A phenylalanine on a strand of large ribosomal subunit protein uL18, from Ehrlichia chaffeensis, presents its ring to two helices of a 70-residue minibinder. Around it, this target offers polar and aromatic strand residues, bordered by loops bearing leucines and arginines. All structures and binding outcomes here come from computation, not measurement.

Target: MVYNCGTRLERRKKRVRLKLKRNSSLLRLSIFKSNRHFYVQLIDDKCGRTFASASTLEREVVALTNRRVNSDSVKIVAKLMSDRLNKLDNCKKFIFDRGLYKYTGIVSEFANELRSYGFEF

Starting binder, our first lead: SIEELGRIYKREILEEQALYENKMVLNILNFQIGILEILVENADSEEEFERSYQEFKKDVSKQIEEVLSQ

Predicted starting complex, target first:
């Protein structure tokens, strides 16, 4: 232990422990969006493993959306993600991690569409 | 090949992840891995793969810089 009590390392460990305790049984539904891309993944923070993902970059989505990121695109991604999530056992509740993005526009539309398939977050 | 480039770039991202403790940065780098894997599976040519990946890499770098500037 390099630092005295209350050090940066100890605060970082405490913050991580509290977050994990608060959400230890739930996987994190995380998004990444840019001008041309929308990507969602379900992550286990303990091991960094991605259990499911979907994006506008996949061939079946590109064929339907012509590489556009809009309301229609994210609804297609939500349907695809729901199909993949349904293949996982006991995977109906998540923590939604909107990252750097506001919960508006295509982010909220994606989330609402995914919730319509029976997922909670 | 696209698959070989994908393996090289994935190694680079994993090495970069080892340099950070910031969880938001690590999460963004995790997205970069996921994007890379999708591009390997879905790009029709090496040119398309490289262009698409470099575009995402620019967006990733911008978002990491945004996090670190807090």
């Amino acid at each position: 232990m390099v630092y005295n009590c209350g050090t940066r390392l100890e605060r970082r460990k405490k913050r991580v422990r509290l977050k994990l305790k608060r959400n230890s049984s739930l996987l994190r539904l995380s998004i990444f969006k840019s001008n041309r891309h929308f990507y969602v993944q379900l992550i286990d923070d303990k091991c960094g493993r991605t259990f499911a993902s979907a994006s506008t970059l996949e061939r079946e989505v590109v064929a339907l959306t012509n590489r556009r990121v809009n309301s229609d695109s994210v609804k297609i991604v939500a349907k695809l993600m729901s199909d993949r999530l349904n293949k996982l056992d006991n995977c109906k509740k998540f923590i939604f991690d909107r990252g750097l993005y506001k919960y508006t526009g295509i982010v909220s539309e994606f989330a609402n569409e995914l919730r319509s398939y029976g997922f909670e977050f | 090949s696209i698959e070989e480039l994908g393996r090289i770039y994935k190694r680079e991202i994993l090495e970069e992840q080892a340099l950070y403790e910031n969880k938001m940065v690590l999460n963004i780098l995790n997205f970069q891995i996921g994007i890379l894997e999708i591009l390997v599976e879905n790009a029709d040519s090496e040119e398309e793969f490289e262009r698409s990946y470099q575009e995402f890499k620019k967006d990733v770098s911008k978002q990491i810089e945004e996090v670190l500037s807090q």

## Variant 1: positions 56 and 63

On binder helix 3, Phe56 touches target Phe32 and His37, while Gln63 meets target Phe32 and Leu100 and hydrogen-bonds to Tyr101. Following p.Phe56His+p.Gln63Ile, how does the binder compare with the current lead?

Prediction: It binds worse. No reliable pose emerges. Isoleucine cannot make glutamine's side-chain hydrogen bond, which may matter, but neither replacement is isolated.

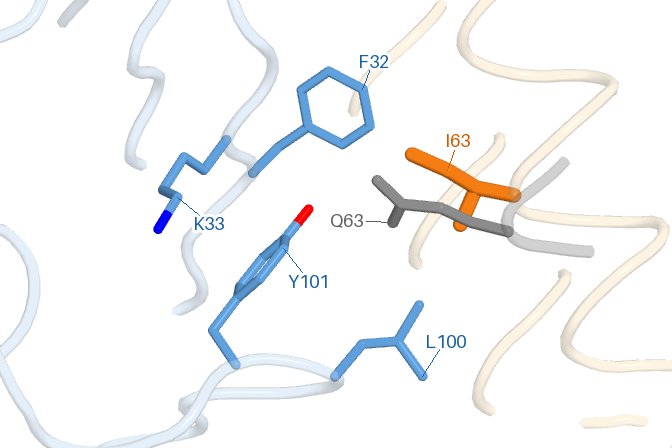
p.Gln63Ile, old side chain gray and new orange, with target Phe32, Leu100 and Tyr101 in blue. The close-ups each come from a single predicted structure, whose polar contacts are dashed; the text follows the consensus of the predictions, so the two can differ.

## Variant 2: positions 21 and 44

In the binder's loops, Glu21 has no lasting target contact and Asp44 forms a salt bridge with target Arg59. If built, would p.Glu21His+p.Asp44Glu beat the current lead?

Prediction: Probably not; they would be even. His21 stays unengaged and Glu44 keeps the bridge, so the longer acid seems tolerated here.

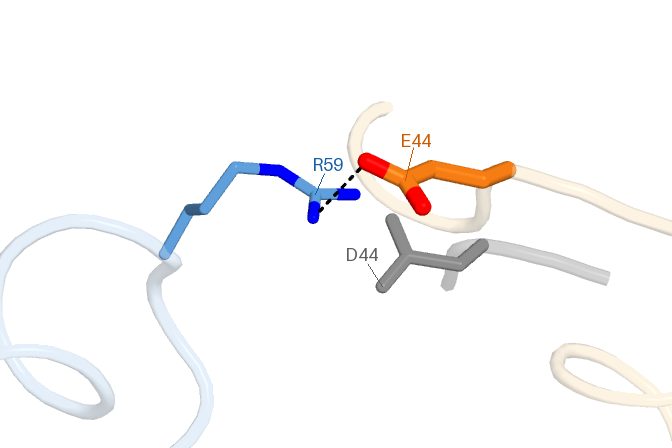
p.Asp44Glu beside target Arg59.

## Variant 3: positions 30 and 42

On binder helix 2, Asn30 grazes target Gln41 and Gly48, and Asn42 hydrogen-bonds to target Arg59's backbone. What happens to binding with p.Asn30His+p.Asn42Thr?

Prediction: It likely stays put. His30 touches target Ile43 and hydrogen-bonds to Thr50, while Thr42 holds target Arg59 through its own backbone. Added contacts need not bring a gain.

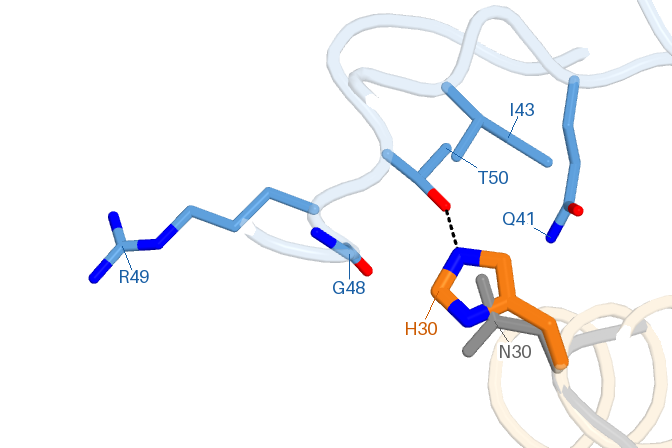
p.Asn30His with target Gln41, Ile43, Gly48 and Thr50.

## Variant 4: position 31

Binder Phe31, on helix 2, lies across target strand residues Ser30, Ile31, Phe32, Tyr39 and Gln41. What is the binding outcome of p.Phe31Trp?

Prediction: A reduction. Tryptophan keeps those neighbours, adds target Val40 and hydrogen-bonds to Ser30, but binder Asn27 loses its own bond to that serine. The larger ring may crowd the site.

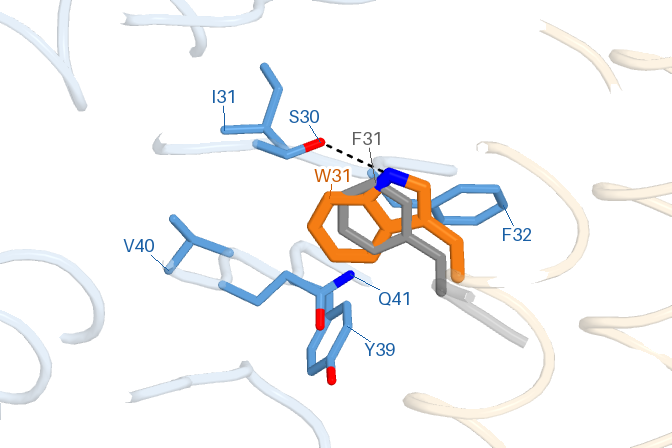
p.Phe31Trp over target Ser30, Phe32, Tyr39 and Val40.

## Variant 5: position 56

Binder Phe56 rests against target Phe32 and His37. Following p.Phe56Ile alone, how does the binder compare with the current lead?

Prediction: It binds comparably. Isoleucine retains only the His37 contact, suggesting that a ring is dispensable here.

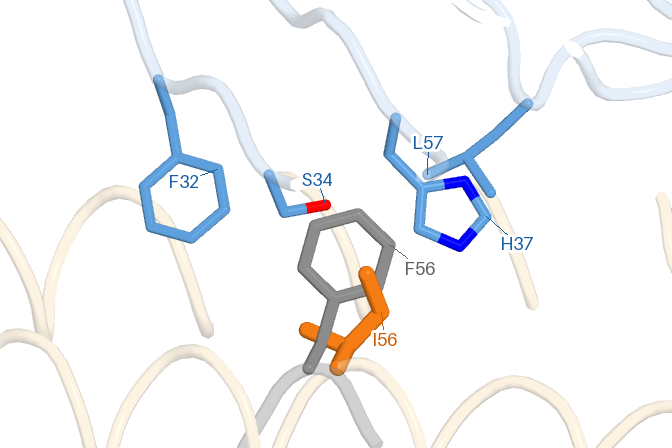
p.Phe56Ile near target Phe32, His37 and Leu57.

## Variant 6: position 35

Binder Ile35, on helix 2, leans on target Tyr39. Would p.Ile35Met bind better than the current lead?

Prediction: Most likely, yes, and it becomes the current lead. Met35 still meets Tyr39, and binder Ile38 loses target Leu57, so the contacts do not explain the gain. Perhaps flexible, unbranched methionine fits the ring or the helix more comfortably.

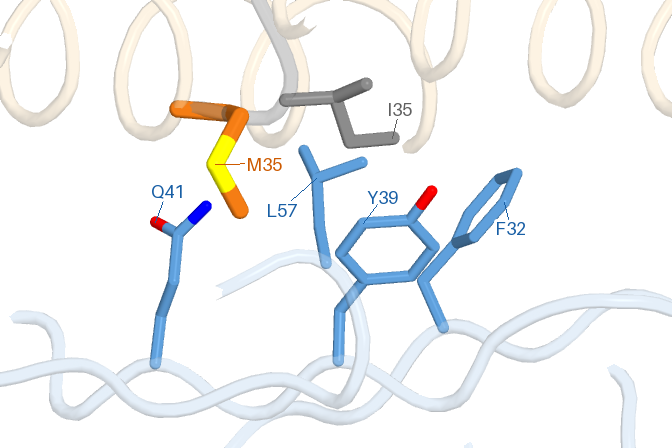
p.Ile35Met with target Phe32, Tyr39 and Leu57.

## Variant 7: positions 35 and 59

Binder Met35 touches target Tyr39. On helix 3, binder Asp59 now contacts target Phe32, hydrogen-bonds to Ser34 and Tyr39, and pairs with Arg36. What happens to binding with p.Met35Tyr+p.Asp59Ser?

Prediction: It likely falls sharply. The complex cannot be placed with confidence. Added bulk at 35, lost charge at 59, or both could be responsible.

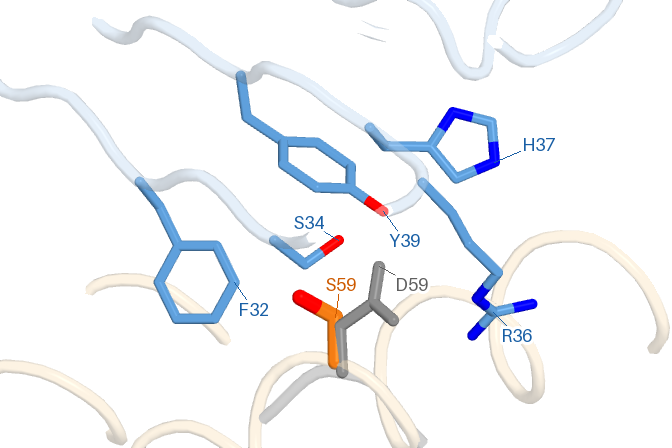
p.Asp59Ser, superimposed on the earlier design's pose, with target Ser34, Arg36 and Tyr39.

## Variant 8: positions 55 and 59

One turn from Asp59 and its polar network, binder Glu55 bridges to target Arg36 and Arg67, hydrogen-bonds to His37 and touches Leu57. What does p.Glu55Thr+p.Asp59Val do to binding?

Prediction: A large reduction. No dependable pose is available, but removing two acids plausibly leaves these arginines short of countercharges.

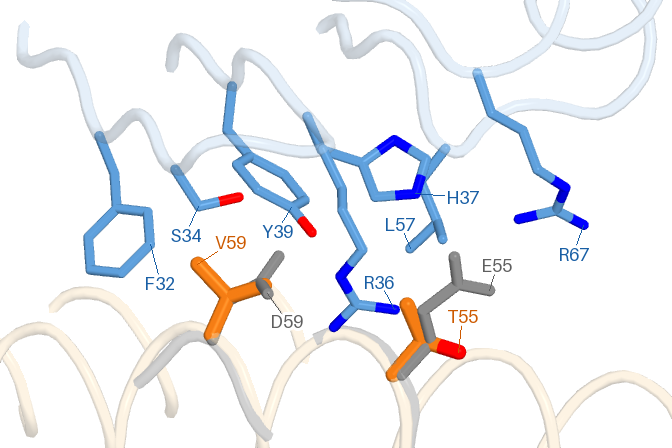
p.Glu55Thr+p.Asp59Val, superimposed on the earlier design's pose, with target Ser34, Arg36, His37 and Arg67.

## Variant 9: positions 52 and 59

On binder helix 3, Ser52 touches target Leu57, while Asp59 holds target Ser34, Arg36 and Tyr39. How does p.Ser52Phe+p.Asp59His compare with the current lead?

Prediction: It binds far worse. The binder shifts: Phe52 meets target Arg36, His37 and Leu57, and His59 lies against target Phe32 and Tyr101 without aspartate's polar bonds. Every variant lacking Asp59 fares badly, which implicates it, although none replaces it alone.

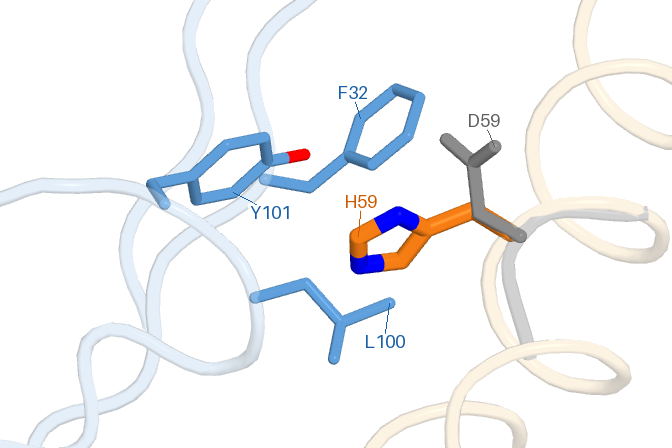
p.Asp59His with target Phe32, Leu100 and Tyr101, the old binder overlaid on the new pose.

## Variant 10: positions 31 and 38

Binder Phe31 covers the target's strands, and Ile38, further along helix 2, now touches target Thr50. Would p.Phe31Gln+p.Ile38Gln beat the current lead?

Prediction: Probably not; it would fall short. Gln31 hydrogen-bonds to target Ser30, and Gln38 to target Ser53, Ser55 and Glu58. However, the pose moves, separating binder Met24 from target Leu100 and binder Asp59 from target Ser34. Those losses may outweigh the new bonds.

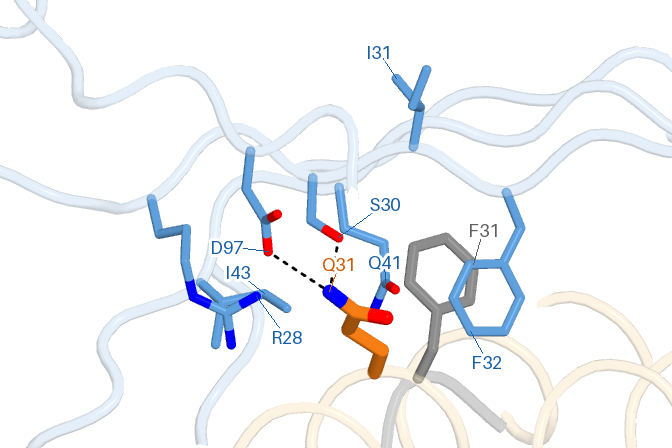
p.Phe31Gln near target Arg28, Ser30 and Phe32.

## Variant 11: positions 31 and 56

In the current lead, binder Phe31 and Phe56 both contact target Phe32 and Tyr39. What happens to binding with p.Phe31Gln+p.Phe56Val?

Prediction: It likely rises greatly, and both replacements carry forward. Gln31 hydrogen-bonds to target Ser30 and the Ile31 backbone while touching Phe32 and Tyr39. Val56 meets target His37 and Leu57. Binder Met35 gains target Phe32, and binder Ile38 and Leu39 gain target Leu57. Two smaller side chains may let the helices settle better. Since Gln31 also appears in variant 10, credit belongs to the combination.

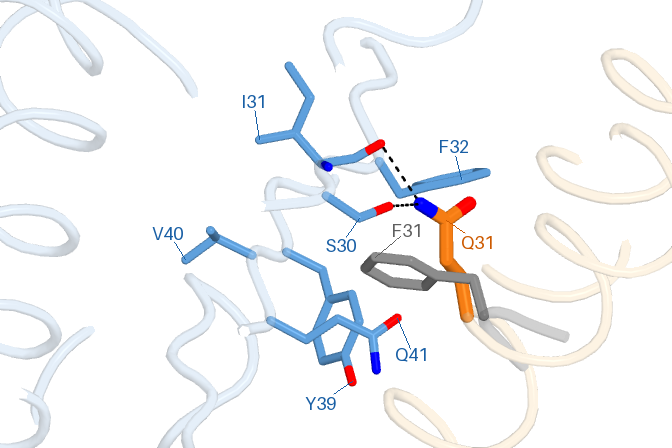
p.Phe31Gln with target Ser30, Ile31, Phe32 and Tyr39.

## Variant 12: position 31

Binder Gln31 bonds to target Ser30 and the Ile31 backbone. What is the binding outcome of p.Gln31Tyr?

Prediction: A large reduction. Tyrosine makes both bonds too, but binder Asn27 loses its hydrogen bond to target Arg28, and binder Asp59 leaves target Phe32. As with tryptophan, a bulky ring seems to disturb its neighbours.

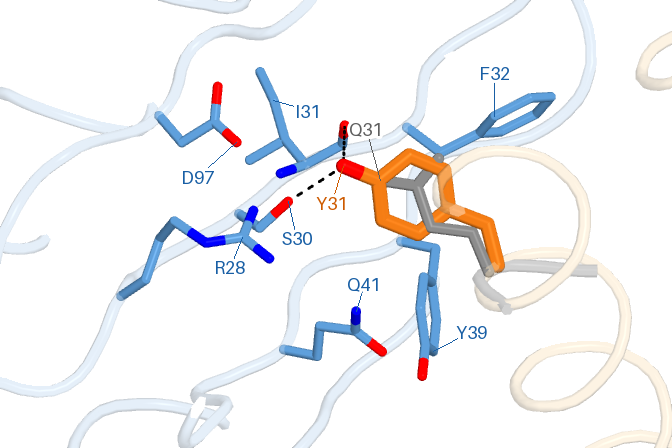
p.Gln31Tyr with target Arg28, Ser30, Ile31 and Phe32.

## Variant 13: positions 24 and 28

Early in binder helix 2, Met24 rests on target Leu100, while Ile28 only brushes target Phe32 and Leu100. Following p.Met24Pro+p.Ile28Leu, how does the binder compare with the current lead?

Prediction: It binds better, and both replacements are kept. Pro24 makes no persistent contact, but Leu28 nestles against both target residues, and binder Glu41 gains a backbone hydrogen bond to target Arg59. Leucine's shape may fit better, and proline may suit the helix's beginning; their contributions cannot be separated.

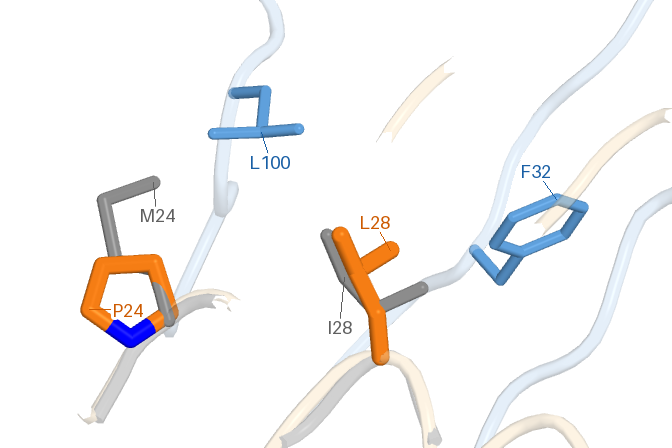
p.Met24Pro+p.Ile28Leu beside target Phe32 and Leu100.

## Variant 14: positions 38 and 44

Binder Ile38 contacts target Tyr39, Leu57 and Glu58, and binder Asp44 pairs with target Arg59. Would p.Ile38Asn+p.Asp44Tyr outdo the current lead?

Prediction: Probably not; it would fall far short. Asn38 keeps target Tyr39 and hydrogen-bonds to Ser55, while Tyr44 bonds to target Arg67. These seem poor compensation for reduced cover of Leu57 and for Arg59 losing both its salt bridge and its bond to binder Glu41.

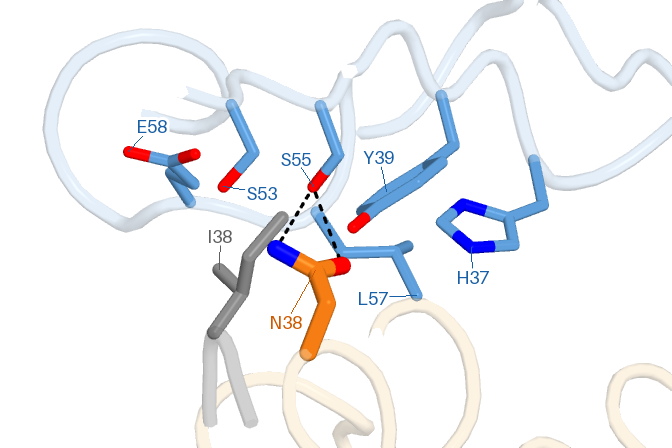
p.Ile38Asn among target Tyr39, Ser55, Leu57 and Glu58.

## Variant 15: position 28

Binder Leu28 sits against target Phe32 and Leu100. What happens to binding with p.Leu28Trp?

Prediction: It likely drops steeply. Tryptophan merely skims target Ile31 and Phe32, suggesting that it is too large for the space leucine fills.

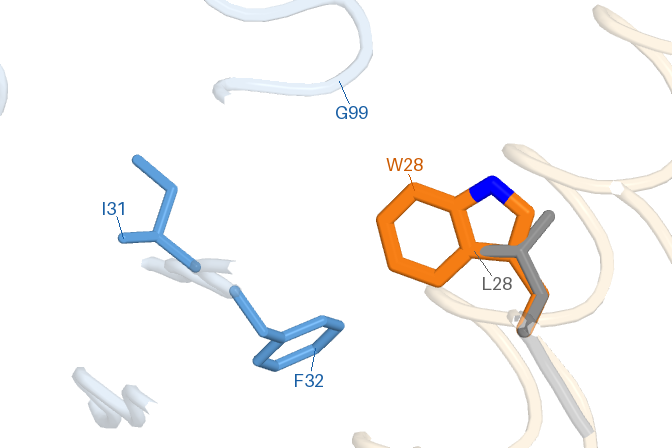
p.Leu28Trp with target Ile31, Phe32 and Gly99, the old binder overlaid on the new pose.

## Variant 16: positions 39 and 44

Binder Leu39, on helix 2, touches target Leu57, and binder Asp44 bridges to target Arg59. What is the binding outcome of p.Leu39Phe+p.Asp44Glu?

Prediction: A large reduction. Phe39 still meets Leu57, but Glu44 touches Arg59 without a salt bridge. That arginine pairs with binder Glu48 instead and loses binder Glu41 and Asn42. Because variant 2 tolerates Glu44, suspicion falls on the bulkier Phe39, although the backgrounds differ.

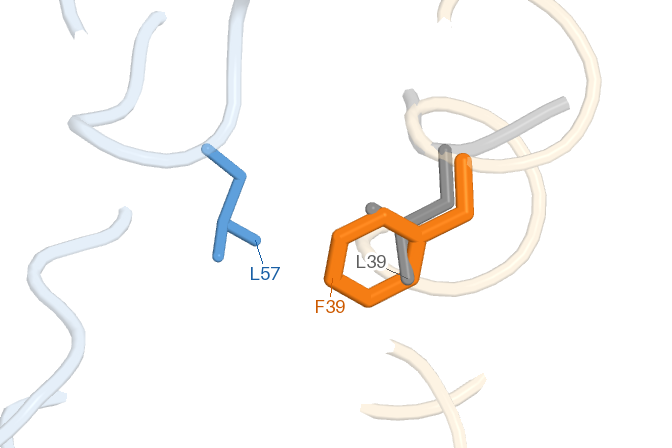
p.Leu39Phe beside target Leu57.

## What does this target want?

The best predicted binder is variant 13, which carries p.Met24Pro+p.Ile28Leu+p.Phe31Gln+p.Ile35Met+p.Phe56Val and is expected to bind far better than the start.

Final sequence: SIEELGRIYKREILEEQALYENKPVLNLLNQQIGMLEILVENADSEEEFERSYQEVKKDVSKQIEEVLSQ

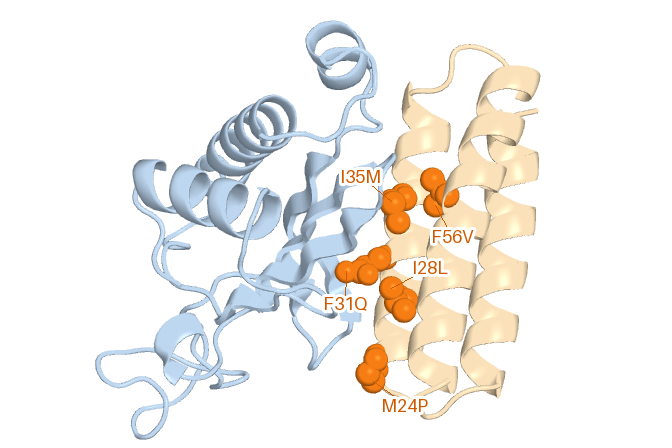
The final complex, target pale blue and binder pale orange, with side chains that differ from the start as orange spheres.

The predictions favor moderately sized nonpolar side chains over the target's hydrophobic residues: binder Leu28 against target Phe32 and Leu100, binder Met35 and Ile38 against target Tyr39 and Leu57, and binder Leu39 and Val56 around that same Leu57. At binder position 31 they favor slender, polar glutamine, at least alongside Val56, bonding to target Ser30 and the strand backbone.

Around this centre, they favor keeping acids at binder positions 44 and 55, facing target Arg59 and Arg36, along with binder Asp59 beside target Ser34 and binder Gln63 beside target Tyr101. That evidence comes from paired replacements. They disfavor tryptophan at binder position 28 and tryptophan or tyrosine at 31. Less certainly, they disfavor rings at 35 or 39, polar side chains at 38, and removal of those acids.